# Reading mutations in a minibinder against a tail assembly chaperone

The target is a tail assembly chaperone from Gammaproteobacteria, possibly just one domain of it.

Target sequence: MAKTPKSKETQKASTTQEDSNTPEVPKPTKVSLLDVKAGSLVSEIRDDTVSFYHNGEEFEVDIRIKQLPFEVTDDLHKRMNNKEDVTFEWISKALVDDKGDRLFTEQQVRDTFVQAMGSAIFDKVWGLDNIKKAVEKEAAKKKKVS

Its site is mostly helical, mixing nonpolar side chains with polar and charged ones. The binder is a 78-residue minibinder.

Starting binder sequence: SEAERLEERVDRILPLISQYISDFLRGRVDYAPGELQERIMALSPEDQALFRDIVEVLPGIDDYREAIMEAYRIIRSR

The two are predicted to dock like this:
């Protein structure tokens, strides 16, 4: 729900829980292997806004995230699962400026990020939103089978 | 709405779980009280109990992504 929260549904037939059943299943975007060979997916840069709390106050920062190639992300994931701290490295490789160039060195991430900002940015970088989408798709499949 | 309440609850809890799991998987066992602990304690009693229930299943999950997926499923089910 991208909307701000003030709309409150009256209870009516479905008092609270199931009334908003308006399913628009997004259809997948097709991509050609020729475009993939040309690097279309790994050249992708996405804009995002990250919120975090620091000393009880909420902050927002705008970031640009470059899609890293499979070899890089596969390595980072495996090292993370082996209890290696990859957070600073992953952030430094993924955050880019307006021209698509790396914005921070790993040392700059270590030296200038507060913990809450680093954690929030890392969640966007490693793909927390994709986890949410995967679980929601899983849940929608269960509903559809019945 | 229930969807908005779920989204707000996910936004409050899941990032805290993600940070906790990252520290746990990285082997940081001396996690000092700080912003994470303060934010956990600022949650409602119901959300604190949910956080605790999630943390209790994490040691059985070796993969970071799988652990986060399971946490989301638990939040969604409550």
């Amino acid at each position: 729900m991208a909307k701000t929260p003030k709309s409150k549904e009256t209870q009516k037939a479905s008092t609270t829980q199931e009334d908003s059943n308006t399913p628009e299943v997004p259809k997948p975007t097709k991509v050609s292997l020729l475009d993939v060979k040309a690097g279309s997916l790994v050249s992708e840069i996405r804009d995002d806004t990250v919120s975090f709390y620091h000393n009880g106050e909420e902050f927002e920062v705008d970031i640009r995230i470059k899609q890293l190639p499979f070899e890089v992300t596969d390595d980072l994931h495996k090292r993370m699962n082996n209890k290696e701290d990859v957070t600073f490295e992953w952030i430094s490789k993924a955050l880019v400026d307006d021209k698509g160039d790396r914005l921070f060195t790993e040392q700059q991430v270590r030296d200038t990020f507060v913990q809450a900002m680093g954690s929030a940015i890392f969640d966007k970088v490693w793909g927390l939103d994709n986890i949410k989408k995967a679980v929601e798709k899983e849940a929608a499949k269960k509903k559809k089978v019945s | 709405s229930e969807a908005e309440r779920l989204e707000e609850r996910v936004d409050r809890i899941l990032p805290l779980i993600s940070q906790y799991i990252s520290d746990f998987l990285r082997g940081r066992v001396d996690y000092a009280p700080g912003e994470l602990q303060e934010r956990i304690m600022a949650l409602s009693p119901e959300d604190q109990a949910l956080f605790r229930d999630i943390v209790e299943v994490l040691p059985g999950i070796d993969d970071y992504r799988e652990a986060i997926m399971e946490a989301y499923r638990i939040i969604r089910s409550r």

Binder helices 1 and 4 supply most of the starting contacts, meeting nonpolar target residues M80, W126, L128, I131 and V135 and charged ones such as K132 and E136. Every verdict on binding, like every structure here, comes from computation rather than measurement.

Each candidate mutates the parent sequence, the best design so far, and replaces it only if predicted to bind better. Mutations always refer to the binder.

## 1. P15K

Q: Binder P15, in helix 1, only grazes target D123. Does P15K make the binder bind better?

A: No, it is predicted to bind worse. Lysine also only grazes D123, so the opposite charges apparently form no useful pair. Elsewhere, binder I68 loses target I131, while binder R73 gains target V135.

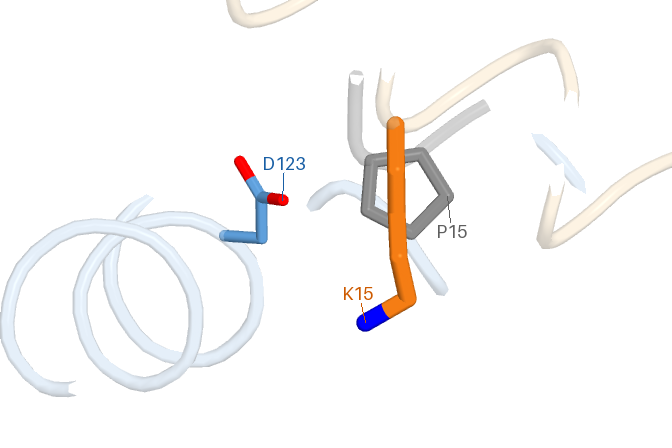
P15K beside target D123, with the old side chain gray, the new one orange and target residues blue. The close-ups each come from a single predicted structure, whose polar contacts are dashed; the text counts only contacts that most of the models share.

## 2. R65F and M69R

Q: In helix 4, binder R65 rests against target H77, W126 and I131, and binder M69 against target I131 and V135. Is the effect of R65F with M69R on affinity positive, negative, or null?

A: Negative, in the prediction. F65 trades I131 for target W90, R69 loses V135, and binder D11 loses its salt bridge to target K132. Thinner coverage of the nonpolar patch may be responsible, though neither mutation is isolated.

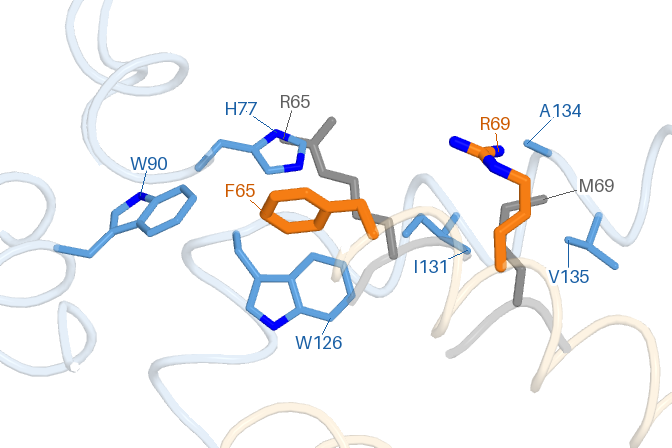
R65F and M69R with target H77, W90, W126, I131 and V135.

## 3. R39P and R65D

Q: Binder R39, in helix 2, leans on target Y53, and binder R65 on target H77, W126 and I131. Following R39P and R65D, how does the binder compare with the parent sequence?

A: It is predicted to bind far worse and cannot be placed reliably on the target. Proline can disrupt a helix, and aspartate lacks arginine's reach, so either could be the cause.

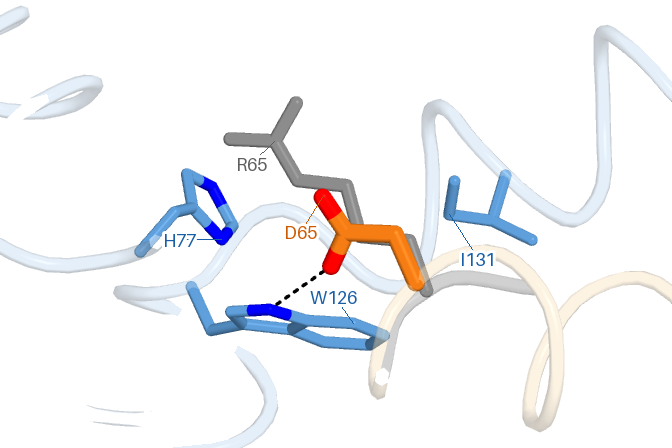
R65D with target H77, W126 and I131.

## 4. D63E

Q: Binder D63, in a loop, hydrogen-bonds to target N81. Does D63E improve binding?

A: No, predicted binding falls sharply, leaving no trustworthy pose. Glutamate keeps the charge but adds a methylene group, which suggests that exact reach matters in this loop.

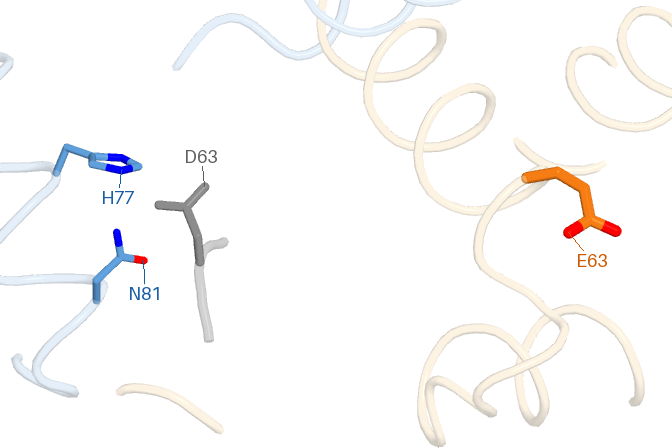
D63E overlaid on the parent's pose, near target H77 and N81.

## 5. Y64R

Q: Binder Y64, in helix 4, lies against target M80 and W126 and makes a backbone hydrogen bond to target N81. Is the effect of Y64R positive, negative, or null?

A: Positive: predicted affinity rises, and Y64R enters the parent sequence. Arginine keeps those contacts, probably packing through its hydrocarbon stem. Binder R73 gains target V135, while binder Q19, R65 and I68 lose some packing, so the contacts do not clearly explain the gain.

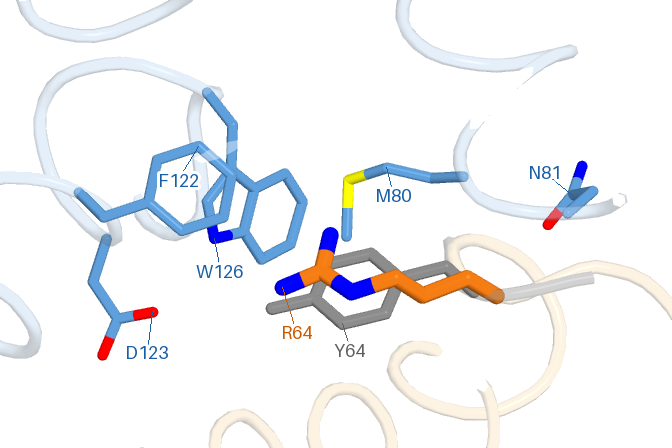
Y64R with target M80, N81, F122 and W126.

## 6. Q19H

Q: Binder Q19, in helix 1, now just brushes target Q115 and S119. Following Q19H, how does the binder compare with its parent?

A: It is predicted to bind comparably, so the parent stays. Histidine packs against Q115 and hydrogen-bonds to it, but a new hydrogen bond may merely replace one with water.

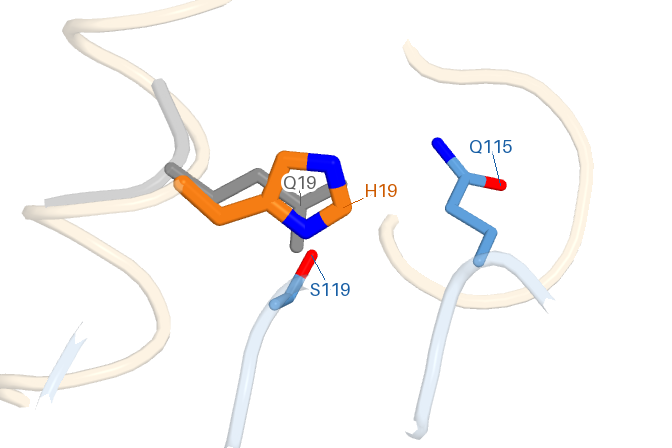
Q19H with target Q115 and S119.

## 7. R26V

Q: Binder R26, in helix 1, lies against target D85, forms a salt bridge with it and hydrogen-bonds to target T87. Does R26V make the binder bind better?

A: Yes, predicted binding goes up, and R26V is carried forward. Valine keeps only the packing against D85, while binder Q19 regains target S119 and binder D23 hydrogen-bonds to target Q115. A compact side chain may let helix 1 settle more favorably.

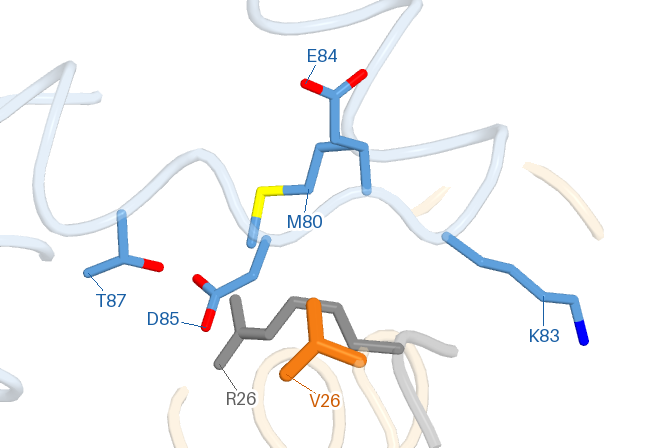
R26V with target M80, E84, D85 and T87.

## 8. R73E

Q: Binder R73, in helix 4, forms a salt bridge with target E138. Is the effect of R73E positive, negative, or null?

A: Strongly negative in the prediction, with no dependable placement on the target. Reversing the charge probably turns attraction to E138 into repulsion.

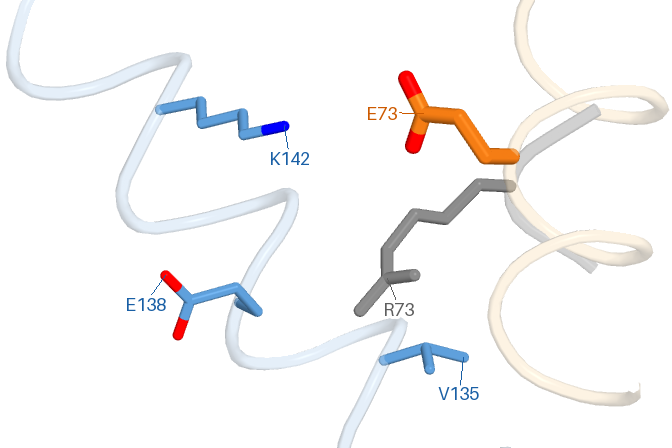
R73E with target V135, E138 and K142.

## 9. V10G, L25T, E35D and R64A

Q: In helix 1, binder V10 contacts target K132, and binder L25 skims target M80 and K83. Binder E35, in helix 2, hydrogen-bonds to target H54 and the A116 backbone, while binder R64 meets target M80, N81 and W126. Following V10G, L25T, E35D and R64A, how does binding compare?

A: It is predicted to be about the same, and the parent stays. G10 loses steady contact, T25 only skims K83, and D35 loses the hydrogen bonds, but A64 keeps arginine's contacts. New packing by binder D63 and I68, against target N81 and L128 respectively, may offset the losses.

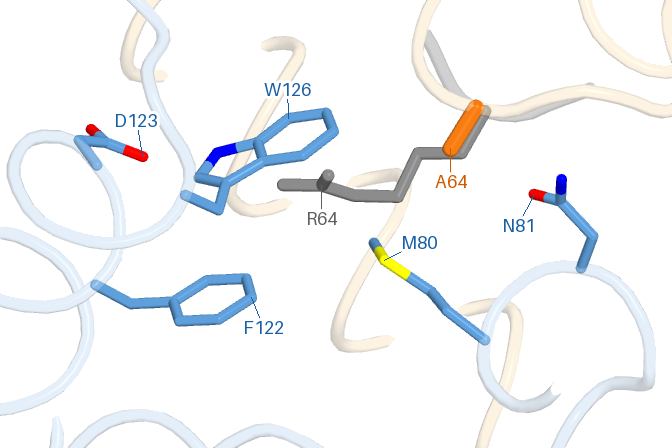
R64A with target M80, N81, F122 and W126.

## 10. Q19H, A42S, A67L and M69A

Q: Binder Q19 touches target S119, and binder M69 touches target I131 and V135. Binder A42 (helix 2) and A67 (helix 4) have no consistent target partner. Do Q19H, A42S, A67L and M69A improve binding?

A: Yes, predicted binding rises, and all four join the parent sequence. H19 nestles against target Q115 and S119, hydrogen-bonding to the latter. S42 and L67 stay off the interface, A69 only grazes methionine's partners, and binder R65 regains target W126. Q19H alone is neutral in an earlier parent, so the credit belongs to the set.

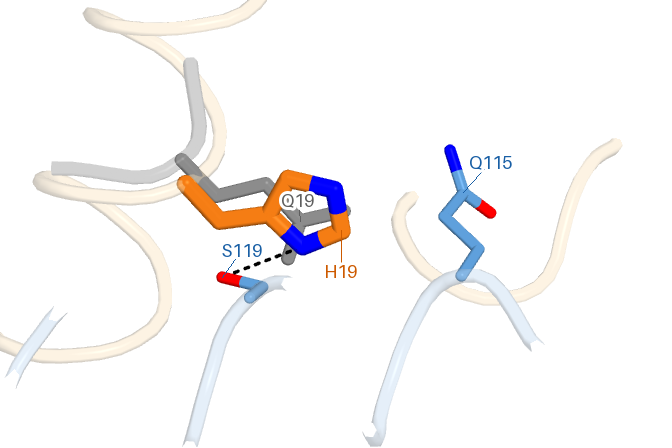
Q19H with target Q115 and S119.

## 11. E7I and E35D

Q: Binder E7, in helix 1, sits near the like-charged target E136. Binder E35 now lightly touches target Y53, H54, N55, Q115 and A116. Is the effect of E7I with E35D positive, negative, or null?

A: Predicted to be strongly negative, with no reliable pose, although removing a repulsion sounds helpful. E35D is tolerated within candidate 9, so the cause may be E7I, the combination or the changed parent.

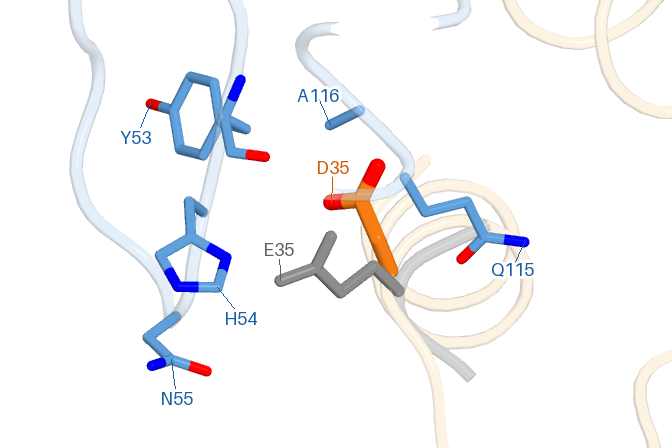
E35D overlaid on the parent's pose, near target Y53, H54, N55, Q115 and A116.

## 12. R64K

Q: Binder R64 now lies against target M80, F122 and W126, with its backbone hydrogen bond to target N81. Following R64K, how does the binder compare with its parent?

A: It is predicted to bind far worse. Lysine keeps M80 and W126 but loses F122 and the N81 bond, and binder L25 and V26 lose their packing against M80. Tyrosine, arginine and alanine all preserve that bond, so backbone positioning may matter more than charge.

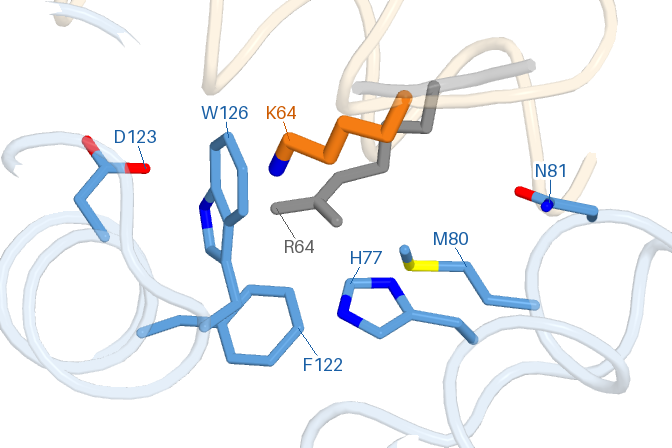
R64K with target M80, N81, F122 and W126.

## 13. D63S

Q: Binder D63 still hydrogen-bonds from its loop to target N81. Does D63S make the binder bind better?

A: No, it is predicted to bind far worse, and its placement becomes uncertain. Serine can hydrogen-bond but is shorter and uncharged. Taken with D63E, this suggests the loop needs aspartate's particular shape, and perhaps its charge.

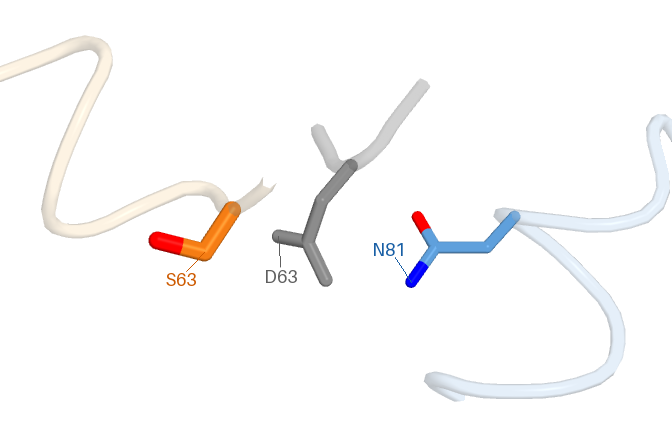
D63S overlaid on the parent's pose, near target N81.

## 14. F24K and Y31E

Q: Binder F24, in helix 1, and Y31, in a loop, make no lasting contact with the target. Is the effect of F24K with Y31E positive, negative, or null?

A: Positive for predicted affinity, and both are kept. Neither new residue engages the target, although binder V26 gains target E84. Swapping aromatics for charged residues may adjust the binder's own surface or fold, but direct contacts offer little explanation.

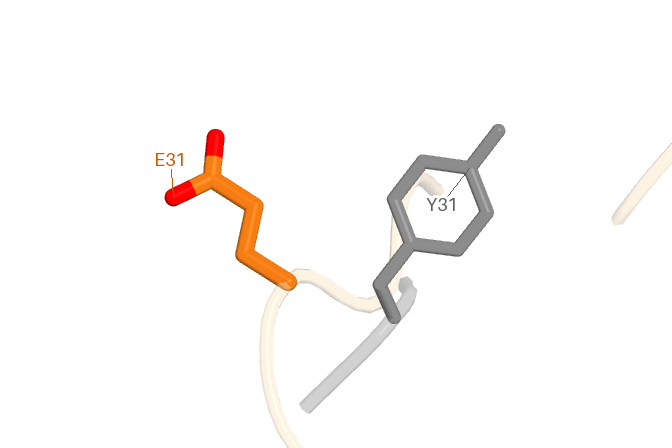
Y31E, with no target residue close enough to draw.

## 15. S22D, L25M, I68R and Y72M

Q: In helix 1, binder S22 brushes target M80 and F122, and binder L25 rests on M80. In helix 4, binder I68 meets target W126, while binder Y72 lies along target K132, V135 and E136, hydrogen-bonding to the last. Following S22D, L25M, I68R and Y72M, how does binding compare?

A: It is predicted to be far worse, with no credible pose to inspect. New charges beside nonpolar residues and the loss of tyrosine's ring and hydroxyl are plausible costs that cannot be separated.

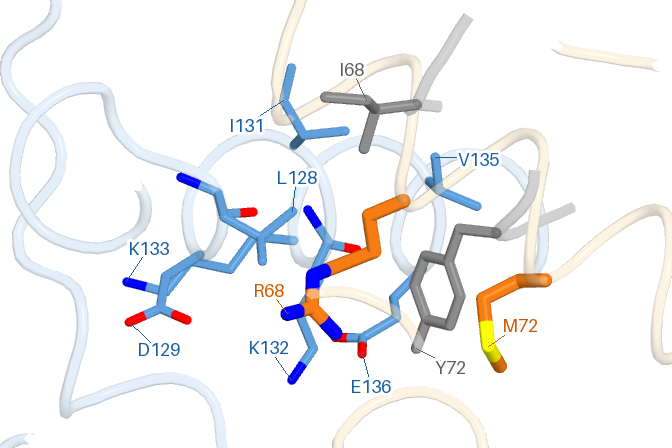
Y72M and I68R overlaid on the parent's pose, near target L128, I131, K132, V135 and E136.

## 16. L25F

Q: Binder L25 rests on target M80. Does L25F improve binding?

A: No, predicted binding drops steeply. Phenylalanine leaves M80 and only skims target K83, while binder V26, E35 and R64 also lose contacts. The rigid ring probably fits poorly and shifts its neighbors, whereas the smaller threonine is tolerated within candidate 9.

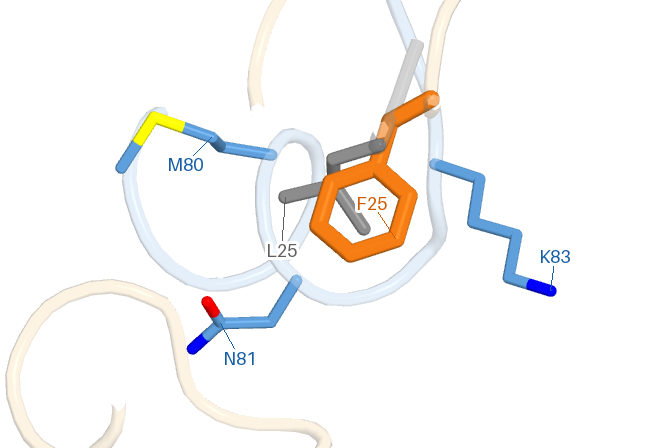
L25F with target M80, N81 and K83.

## 17. L14Y

Q: Binder L14, in helix 1, sits against target L128 and K132. Is the effect of L14Y positive, negative, or null?

A: Strongly negative, as computed. Tyrosine keeps both partners, and binder R76 regains a salt bridge to target E136. However, binder D11 loses its bridge to K132, and binder V26 loses target M80 and E84. The extra bulk may displace helix 1.

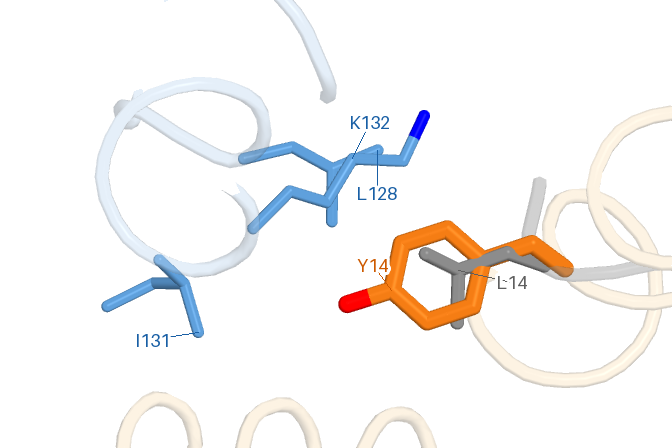
L14Y with target L128, I131 and K132.

## 18. H19N, V26R, S42P and R64E

Q: Binder H19 contacts target Q115 and S119; binder V26, target M80, E84 and D85; and binder R64, target M80, N81, F122 and W126. Binder S42 has no regular partner. Following H19N, V26R, S42P and R64E, how does the binder compare with its parent?

A: It is predicted to bind far worse, without a reliable pose. The set undoes the favorable R26V, puts proline in helix 2 and brings a carboxylate to a nonpolar patch. Any of these, or the loss of histidine, could contribute.

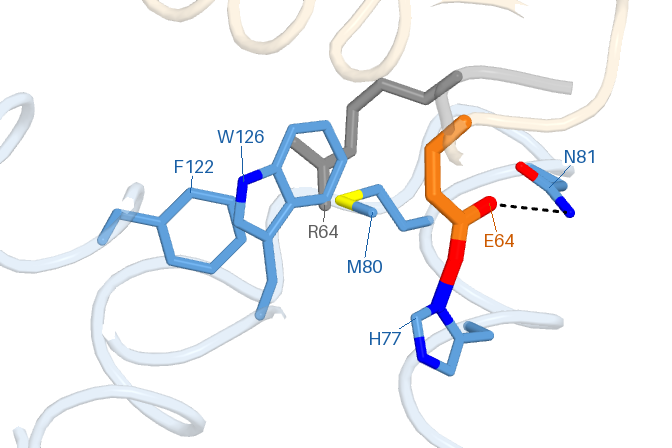
R64E with target M80, N81, F122 and W126.

## What this target wants from a binder

The best design is candidate 14, carrying Q19H, F24K, R26V, Y31E, A42S, Y64R, A67L and M69A. It is predicted to bind far better than the start, with a confidently modelled interface.

Final binder sequence: SEAERLEERVDRILPLISHYISDKLVGRVDEAPGELQERIMSLSPEDQALFRDIVEVLPGIDDRRELIAEAYRIIRSR

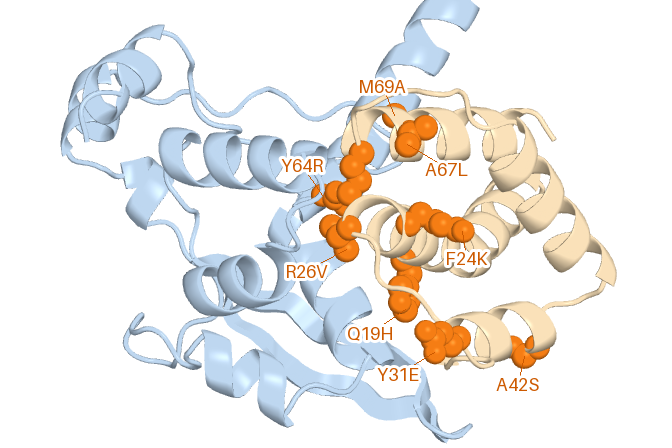
The final complex, with the target pale blue, the binder pale orange and side chains that differ from the start as orange spheres.

In binder helix 1, the predictions favor modestly sized nonpolar side chains: L14 against target L128 and K132, and L25 and V26 against target M80. In helix 4, binder R64, R65 and I68 cover target W126 with long or nonpolar side chains, while the ring of binder Y72 spans target K132, V135 and E136.

Among polar contacts, the predictions most clearly favor aspartate at binder position 63, facing target N81, and arginine over glutamate at 73, facing target E138. The final model also pairs binder D11, S18, H19, R28 and E35 with target K132, D123, S119, D85 and H54 respectively, though their individual worth is unsettled.

The predictions disfavor aromatic bulk at binder positions 14 and 25, a negative charge at 73, and even the conservative-looking D63E and R64K. Less certainly, because these come only in combinations, they disfavor prolines within helices and acidic residues against the target's nonpolar patch.